User: The target is the TilS substrate binding domain protein from Pseudomonadota: MALGLPPRIDGLQALSRPRQANALRHWLRQVHGTSASKAQLDELLDQLADCTTRGHHLHLKIGRGFVRRQGDTLEWHAA

The starting antibody Fv, numbered sequentially along each chain: VH: EVQLVESGGGLVQPGGSLRLSCAASGFTFSFYYMHWVRQAPGKGLEWVASIDPDDGSTYYADSVKGRFTISADTSKNTAYLQMNSLRAEDTAVYYCAREDFLLYGALDYWGQGTLVTVSS VL: DIQMTQSPSSLSASVGDRVTITCRASQSIYFALAWYQQKPGKAPKLLIYSADTLQSGVPSRFSGSRSGTDFTLTISSLQPEDFATYYCQQRFDVTATFGQGTKVEIK

Co-folded model of the target and the binder:
């Protein structure tokens, strides 16, 4: 199973928290040219830990835009 | 084309120091973790250290903690391994390698290696 | 630290044989395992990432699988160019532990 772009939530959850942080940071920079503050990233990691197989919604200001859950993946949209 | 070129290997006495360089080209250096992996003659691969150039985080194998320091200079697209208090068991070919997060942190490109010999 | 136990340490096989190499992780690492091939005098080459996904350009005779903490690399029909040493590596955590390697010799 590949992580994918946009990244799969279950793929991220299969990594340790520091590795999740790395993957998300690199995704945002490489694909969207944006970066999260430490506080924004910590909140995203906390909410990602709460994303189980249920339909938990995630919508969070990250960098100059927002990250949201779209089914099985995360997406980033500019503000 | 992605390229990684190690340099700085050589012969050094126990207790000595050596600095290795890994010059990178063909990709955006700050987007990727850089690793050092070593291989003693006739032995297997041993992970040594890694650095995230984005946030400056570093990680070390227990066998080298306190003696080795990994660093990166993004303006030069170069990673470094400062090796201090060298021991005979540090004798190895030292590879640098690039980590891609899309590949679950697998090391997709490797340099040719540079030989470090620690001997009296 | 996560330990990777690789077996066998060496094997000999004929061209055309099915070859199986295993790695066992000391704890769950989910899918975060890579396989590498190294030929004498050369740097390692990535074969498989995420336990079962072939890296671009790798022949389809190579495959990977996972059962719990046990991981398998299979070469379905061994070719002369497959003479090499194979390594697994965990990438679940920030440390990056390799197995000790398996040398494959072709008779």
């Amino acid at each position: 199973m590949a992580l994918g772009l946009p990244p799969r939530i279950d793929g991220l959850q299969a990594l340790s928290r520091p590795r999740q942080a790395n993957a998300l940071r690199h995704w945002l920079r490489q694909v969207h040219g944006t970066s999260a503050s430490k506080a924004q990233l910590d909140e995203l990691l906390d909410q990602l830990a709460d994303c189980t197989t249920r339909g938990h919604h995630l919508h969070l200001k990250i960098g100059r835009g927002f990250v949201r859950r779209q089914g099985d993946t995360l997406e980033w949209h500019a503000a | 084309e992605v390229q990684l070129v190690e340099s700085g290997g050589g012969l050094v006495q126990p207790g000595g120091s050596l600095r290795l360089s890994c010059a990178a080209s063909g990709f955006t250096f700050s987007f990727y973790y850089m690793h050092w992996v070593r291989q003693a003659p006739g032995k297997g691969l041993e992970w040594v250290a890694s650095i995230d150039p984005d946030d400056g985080s570093t990680y070390y194998a227990d066998s080298v903690k306190g003696r080795f320091t990994i660093s990166a200079d993004t303006s030069k697209n170069t990673a470094y391994l400062q090796m201090n208090s060298l021991r005979a068991e540090d004798t190895a070919v030292y590879y640098c390698a690039r980590e891609d997060f899309l590949l679950y942190g697998a090391l997709d490109y490797w340099g040719q290696g540079t030989l470090v010999t620690v001997s009296s | 630290d996560i330990q990777m136990t690789q077996s066998p340490s060496s094997l000999s096989a004929s061209v055309g044989d099915r070859v199986t190499i295993t790695c066992r992780a000391s704890q769950s690492i989910y899918f975060a395992l890579a396989w590498y091939q190294q030929k004498p005098g050369k740097a390692p080459k990535l074969l498989i990432y995420s336990a079962d996904t072939l890296q671009s350009g790798v022949p389809s005779r190579f495959s990977g699988s996972r059962s719990g903490t046990d991981f398998t690399l299979t070469i379905s029909s061994l070719q002369p160019e497959d003479f090499a040493t194979y390594y697994c590596q965990q990438r679940f955590d920030v440390t990056a532990t390799f197995g000790q390697g398996t040398k494959v010799e072709i008779k």

Model: All structures and effects on binding here come from a model's predictions and its scoring of the interface, not from measurement.

User: What happens with leucine in place of heavy Tyr104?

Model: This CDR-H3 tyrosine lies against target Leu3, Gly11 and Leu15 and hydrogen-bonds to the Gly11 backbone. Predicted affinity is about the same, so the parent, the best design so far, stays. Leucine loses the bond but covers the same residues, and other contacts form nearby. Nonpolar coverage may matter more here than the hydroxyl.

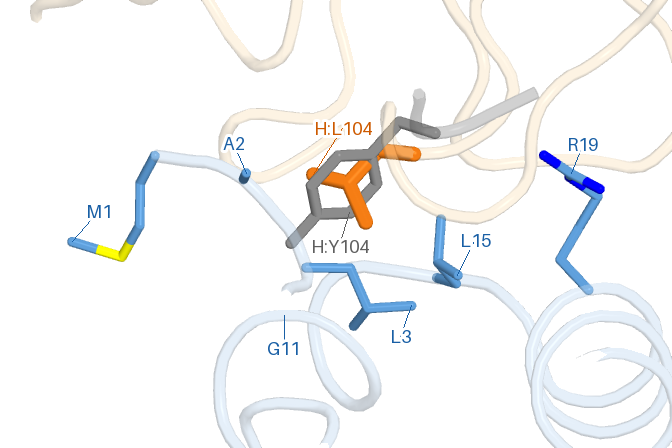
Leucine (orange) in place of heavy Tyr104 (gray), with target Leu3, Gly11 and Leu15 (blue). Dashes in these pictures mark polar contacts in a single prediction; the text counts only contacts that most of the models share.

User: And alanine in place of heavy Ser30?

Model: The serine, in CDR-H1, has no steady hold on the target. The variant scores level with the parent and is not kept. Alanine only grazes target Arg29, so this position seems peripheral.

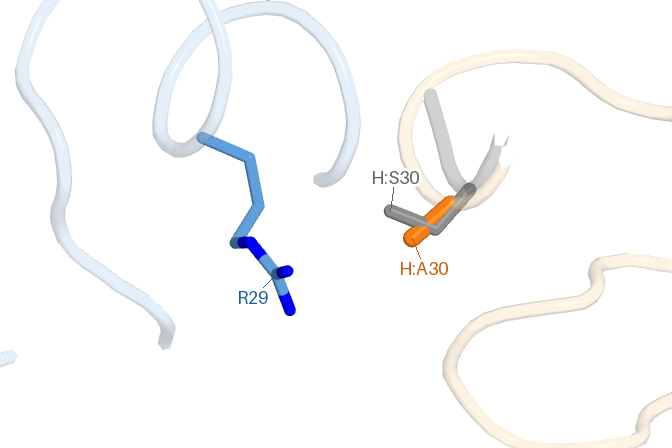
Alanine in place of heavy Ser30, with target Arg29.

User: What about tyrosine in place of heavy Phe31, leucine in place of heavy Phe101 and phenylalanine in place of heavy Tyr104?

Model: Phe31 rests on target Arg29 and Gln30, its backbone bonding to His26 and Gln30. Phe101 nestles among target Leu3, Leu5, His26, Trp27 and Gln30, while Tyr104 covers Leu3, Gly11 and Leu15. The variant is inferior by the score and is dropped. The model cannot place it reliably. Leucine may underfill the space around position 101, but no swap can be singled out.

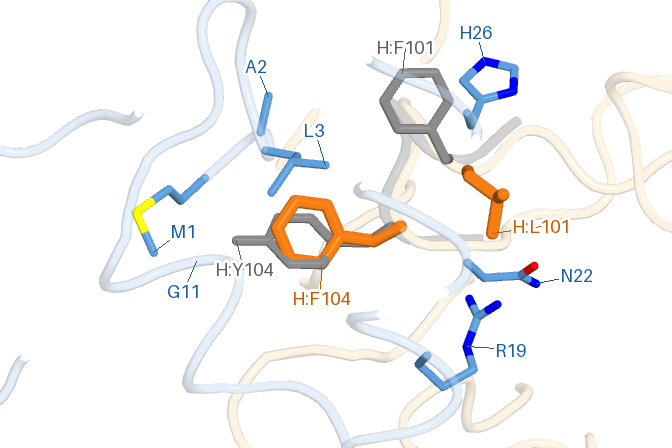
The heavy 101 and 104 swaps, with target Leu3, Gly11 and His26.

User: On the light chain, how about alanine in place of Tyr49, valine in place of Ser50 and leucine in place of Arg91?

Model: Framework Tyr49 brushes target Ala2, and Ser50 touches target Met1 and bonds to its backbone. Arg91 bonds through its own backbone to target Arg19, despite their like charges. Predicted affinity is lower, and the parent stands. No dependable structure emerges, leaving the cause unresolved.

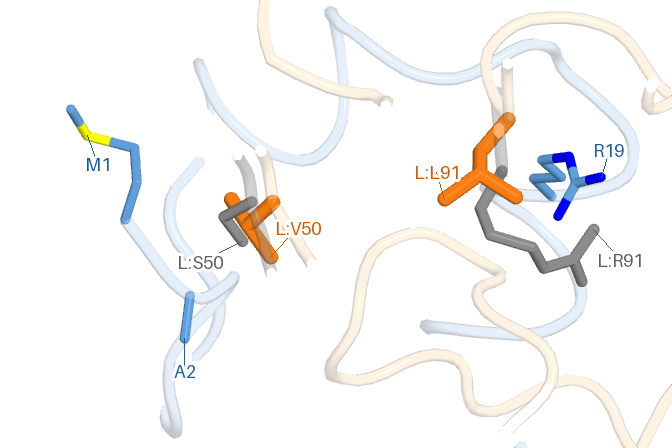
The light 50 and 91 swaps, with target Met1, Ala2 and Arg19.

User: And tryptophan in place of light Ser50, alone?

Model: That is the small CDR-L2 residue bonded to target Met1. By the score the swap is inferior, so serine stays. The binding mode becomes uncertain; a bulky indole may not fit beside the target's N-terminus.

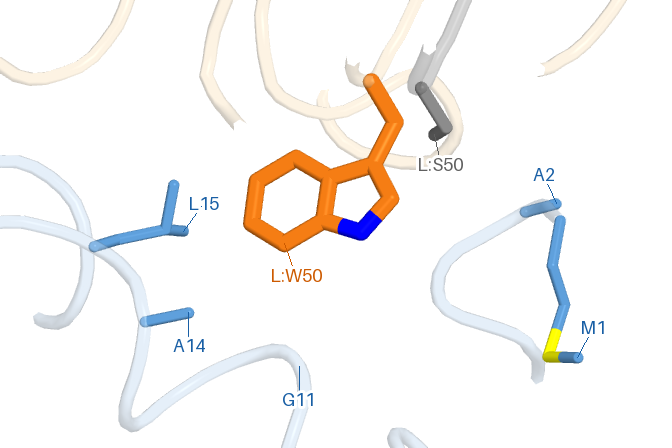
Tryptophan in place of light Ser50, with target Met1 and Ala2.

User: What does tyrosine in place of light Asp93 do?

Model: This CDR-L3 aspartate hydrogen-bonds to Ser16 in a target loop. Predicted affinity is far lower, and the swap is discarded. There is no trustworthy pose to inspect, but a large neutral ring probably substitutes poorly for a compact acceptor near positive target Arg19.

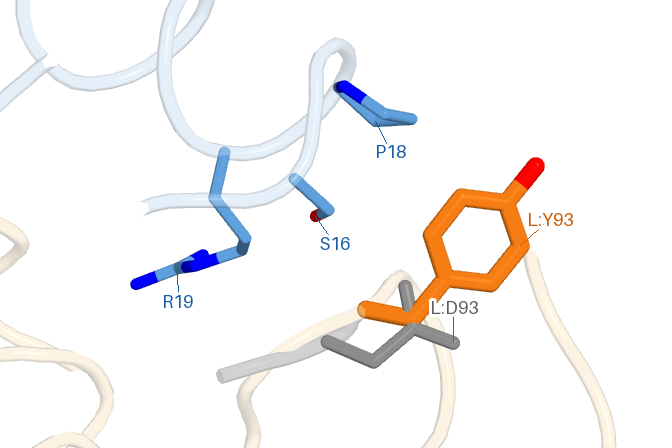
Tyrosine in place of light Asp93, with target Ser16, Pro18 and Arg19.

User: How about asparagine in place of light Tyr30?

Model: The tyrosine, in CDR-L1, leans on target Ala14. This variant is superior by the score and becomes the parent. Asparagine keeps that contact and adds a hydrogen bond to the Ala14 backbone, a plausible source of the gain. Heavy Leu102 now pairs backbones with target Leu3, heavy Tyr104 trades its bond to Gly11 for one to Arg8, and light Ser50 and Asp52 lose their bonds to target Met1.

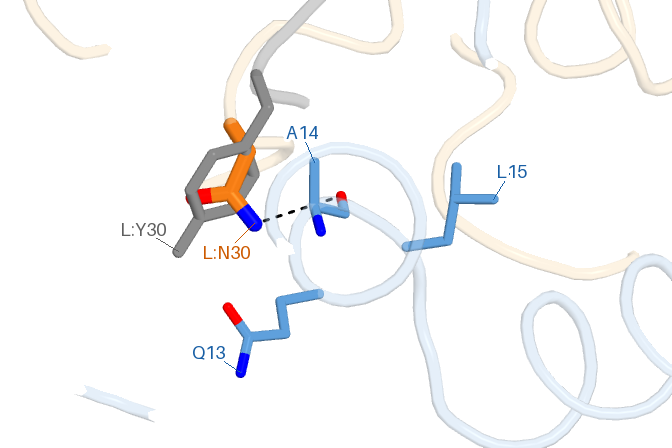
Asparagine in place of light Tyr30, with target Gln13, Ala14 and Leu15.

User: And histidine in place of light Arg91?

Model: The arginine has a backbone bond to target Arg19, with their positive charges close together. Predicted affinity comes out lower, so arginine remains. Histidine keeps the bond and removes the charge pairing, while heavy Tyr33 loses a bond to target Asn22. These contacts don't clearly explain the drop.

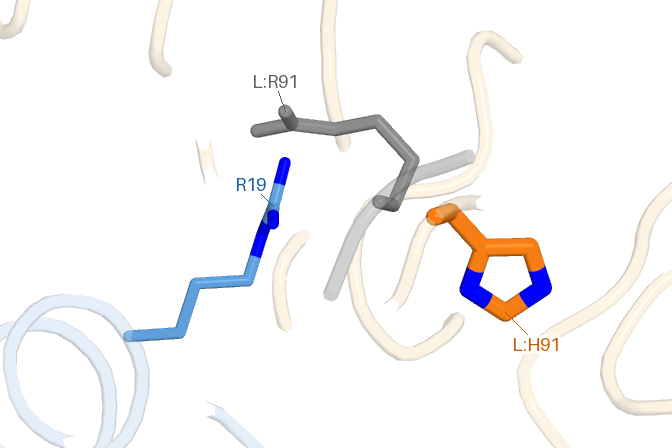
Histidine in place of light Arg91, with target Arg19.

User: What about histidine in place of heavy Leu102, lysine in place of heavy Gly105 and histidine in place of light Asn30?

Model: Leu102 pairs backbones with target Leu3 and lies along Gly4 and Leu5. Gly105 skims target Arg19, and Asn30 bonds to target Ala14. The variant is far inferior by the score and is set aside. Its placement is unreliable. Lysine might crowd and repel Arg19, or either histidine might disturb its site.

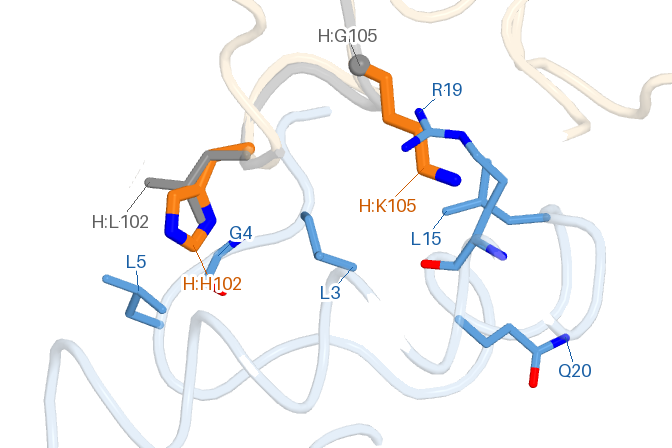
The heavy 102 and 105 swaps overlaid on the parent's pose, with target Leu3, Gly4, Leu5 and Arg19.

User: And threonine in place of heavy Ser30, aspartate in place of heavy Glu99 and leucine in place of light Val94?

Model: Ser30 now brushes target His26 and Arg29, Glu99 forms a salt bridge with target Arg19, and Val94 sits against target Pro18 and Arg19. Predicted affinity is far higher, and all three swaps enter the parent. Thr30 just reaches His26, the shorter Asp99 loses the salt bridge, and Leu94 rests on Pro18. A larger nonpolar side chain may suit the proline ring, but the contacts don't account for the gain, and no swap earns individual credit.

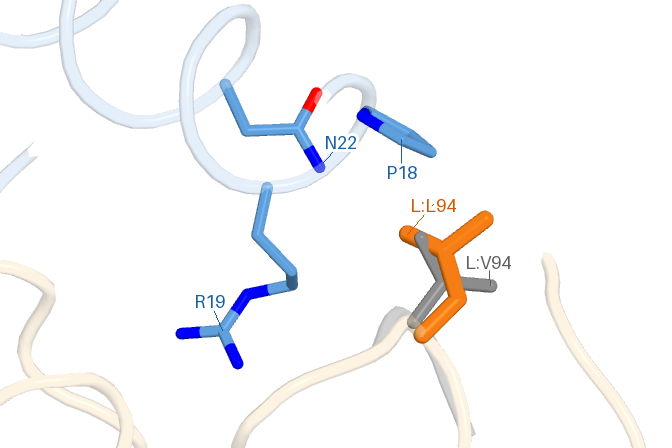
Leucine in place of light Val94, with target Pro18, Arg19 and Asn22.

User: What about valine in place of heavy Phe31, lysine in place of light Arg91 and aspartate in place of light Phe92?

Model: Phe31 holds target His26 and Gln30, and Arg91 bonds to target Arg19. Phe92 spans target Ala14, Leu15 and Ser16, with backbone bonding to Ser16. By the score this is far inferior, so the parent is unchanged. The model settles on no convincing complex. Losing aromatic packing could be responsible, though the swaps are not separated.

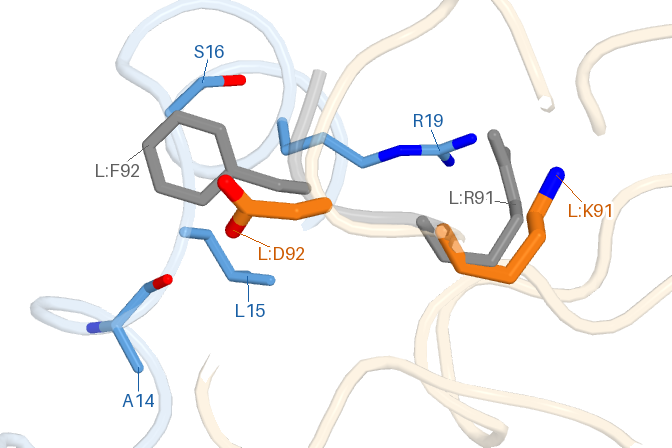
The light 91 and 92 swaps, with target Ala14, Leu15, Ser16 and Arg19.

User: And tyrosine in place of light Phe92?

Model: This is the ring lying across target Ala14 to Ser16. Predicted affinity is lower, and phenylalanine is retained. Tyrosine makes the same contacts, so they offer no explanation; perhaps its hydroxyl sheds water without finding a partner.

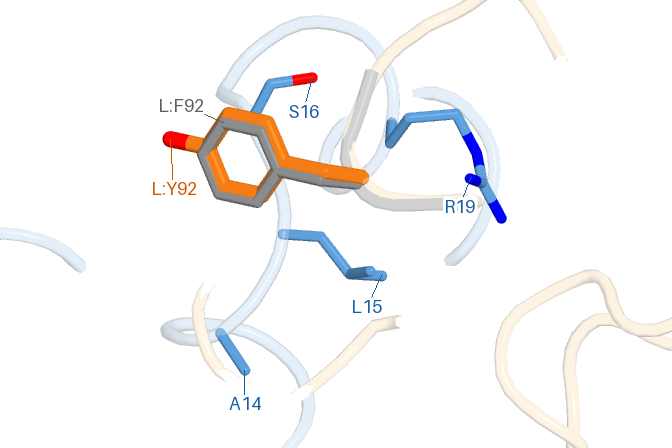
Tyrosine in place of light Phe92, with target Ala14, Leu15 and Ser16.

User: How about isoleucine in place of light Phe31?

Model: This CDR-L1 ring touches target Ala14. The score is essentially unchanged, and the parent stays. Isoleucine meets Ala14 too, although heavy Tyr104 and light Asp93 lose some hydrogen bonds. An aliphatic side chain seems sufficient here.

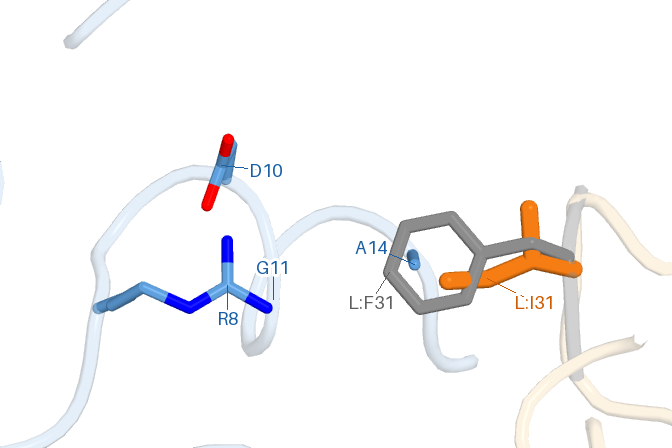
Isoleucine in place of light Phe31, with target Gly11 and Ala14.

User: What does asparagine in place of heavy Tyr33 do?

Model: The tyrosine faces a target helix, bonding to Asn22 and Arg25 and pressing against Asn22 and His26. Predicted affinity is higher, making this the new parent. Asparagine bonds to Asn22 and His26. Heavy Asp52 gains a bond to target Asn22 and light Asp93 one to Ser16, while some backbone bonds to Arg19 disappear. The compact amide probably suits this polar face better than a ring.

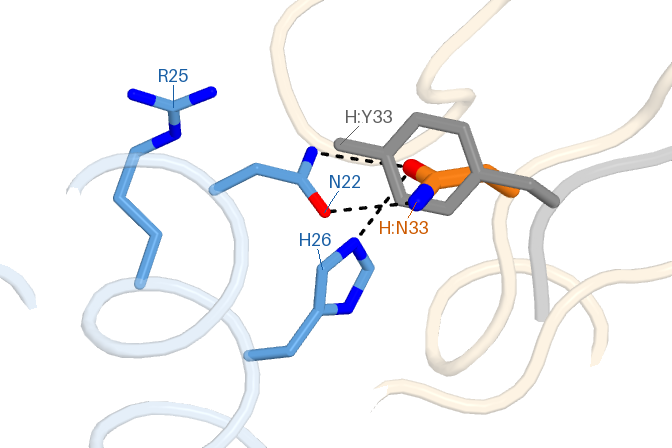
Asparagine in place of heavy Tyr33, with target Asn22, Arg25 and His26.

User: And isoleucine in place of light Asp93?

Model: The aspartate is hydrogen-bonded to target Ser16. The variant proves far inferior by the score and is not kept. Isoleucine only skims Ser16 and Arg19, and contacts gained elsewhere do not compensate. Together with the tyrosine result, this suggests the site favors a small, polar, perhaps negative side chain.

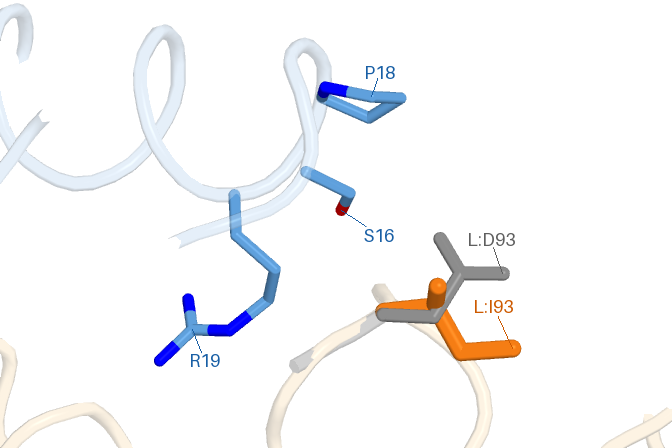
Isoleucine in place of light Asp93, with target Ser16, Pro18 and Arg19.

User: What about asparagine in place of heavy Asp52, glycine in place of light Ser50 and tyrosine in place of light Arg91?

Model: Asp52 bonds to target Asn22 and His26, Ser50 now only grazes target Met1, and Arg91 keeps its backbone bond to target Arg19. Predicted affinity is far lower, and the parent holds. The pose is too uncertain to assign a cause, though every variant replacing Arg91 scores below its parent.

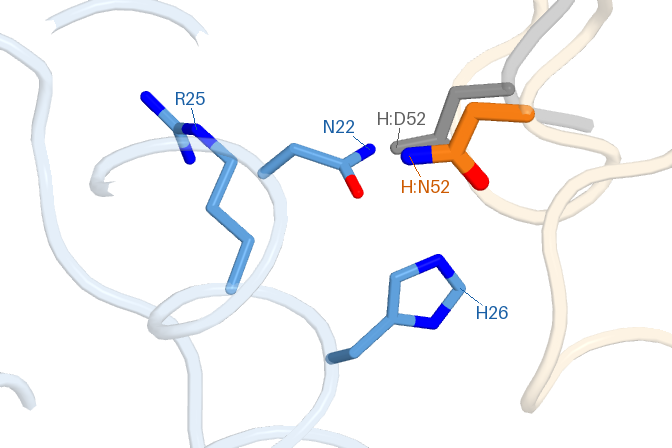
Asparagine in place of heavy Asp52, with target Asn22, Arg25 and His26.

User: Which design comes out best, and what does this target want?

Model: The best carries heavy Thr30, Asn33 and Asp99 with light Asn30 and Leu94. Its predicted affinity is far higher than the start's, and its interface is modelled with confidence: VH: EVQLVESGGGLVQPGGSLRLSCAASGFTFTFYNMHWVRQAPGKGLEWVASIDPDDGSTYYADSVKGRFTISADTSKNTAYLQMNSLRAEDTAVYYCARDDFLLYGALDYWGQGTLVTVSS VL: DIQMTQSPSSLSASVGDRVTITCRASQSINFALAWYQQKPGKAPKLLIYSADTLQSGVPSRFSGSRSGTDFTLTISSLQPEDFATYYCQQRFDLTATFGQGTKVEIK

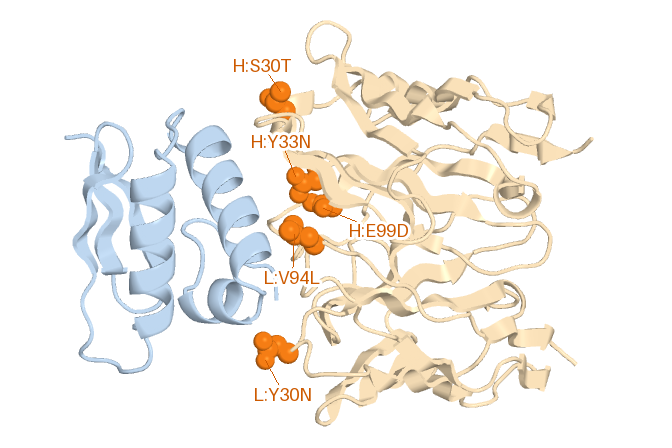
The final complex, with the target pale blue, the binder pale orange and the changed side chains as orange spheres.

The predictions favor nonpolar coverage of target Leu3, Leu5, Leu15 and Trp27 by heavy Phe101, Leu102 and Tyr104, with leucine tolerated at 104. They favor light Phe92 across target Ala14 to Ser16, and light Leu94 meets Pro18, though its benefit is not isolated.

At polar sites they favor compact hydrogen-bonding side chains: light Asn30 for the target's Ala14 backbone, light Asp93 for Ser16, and heavy Asn33, alongside Asp52, for Asn22 and His26. Heavy Asp54 and Asp55 form salt bridges with target Arg29 and Arg25, but are never varied.

They argue against tyrosine or isoleucine at light 93, tyrosine at light 92, tryptophan at light 50, and replacing light Arg91, even though it sits near a like charge.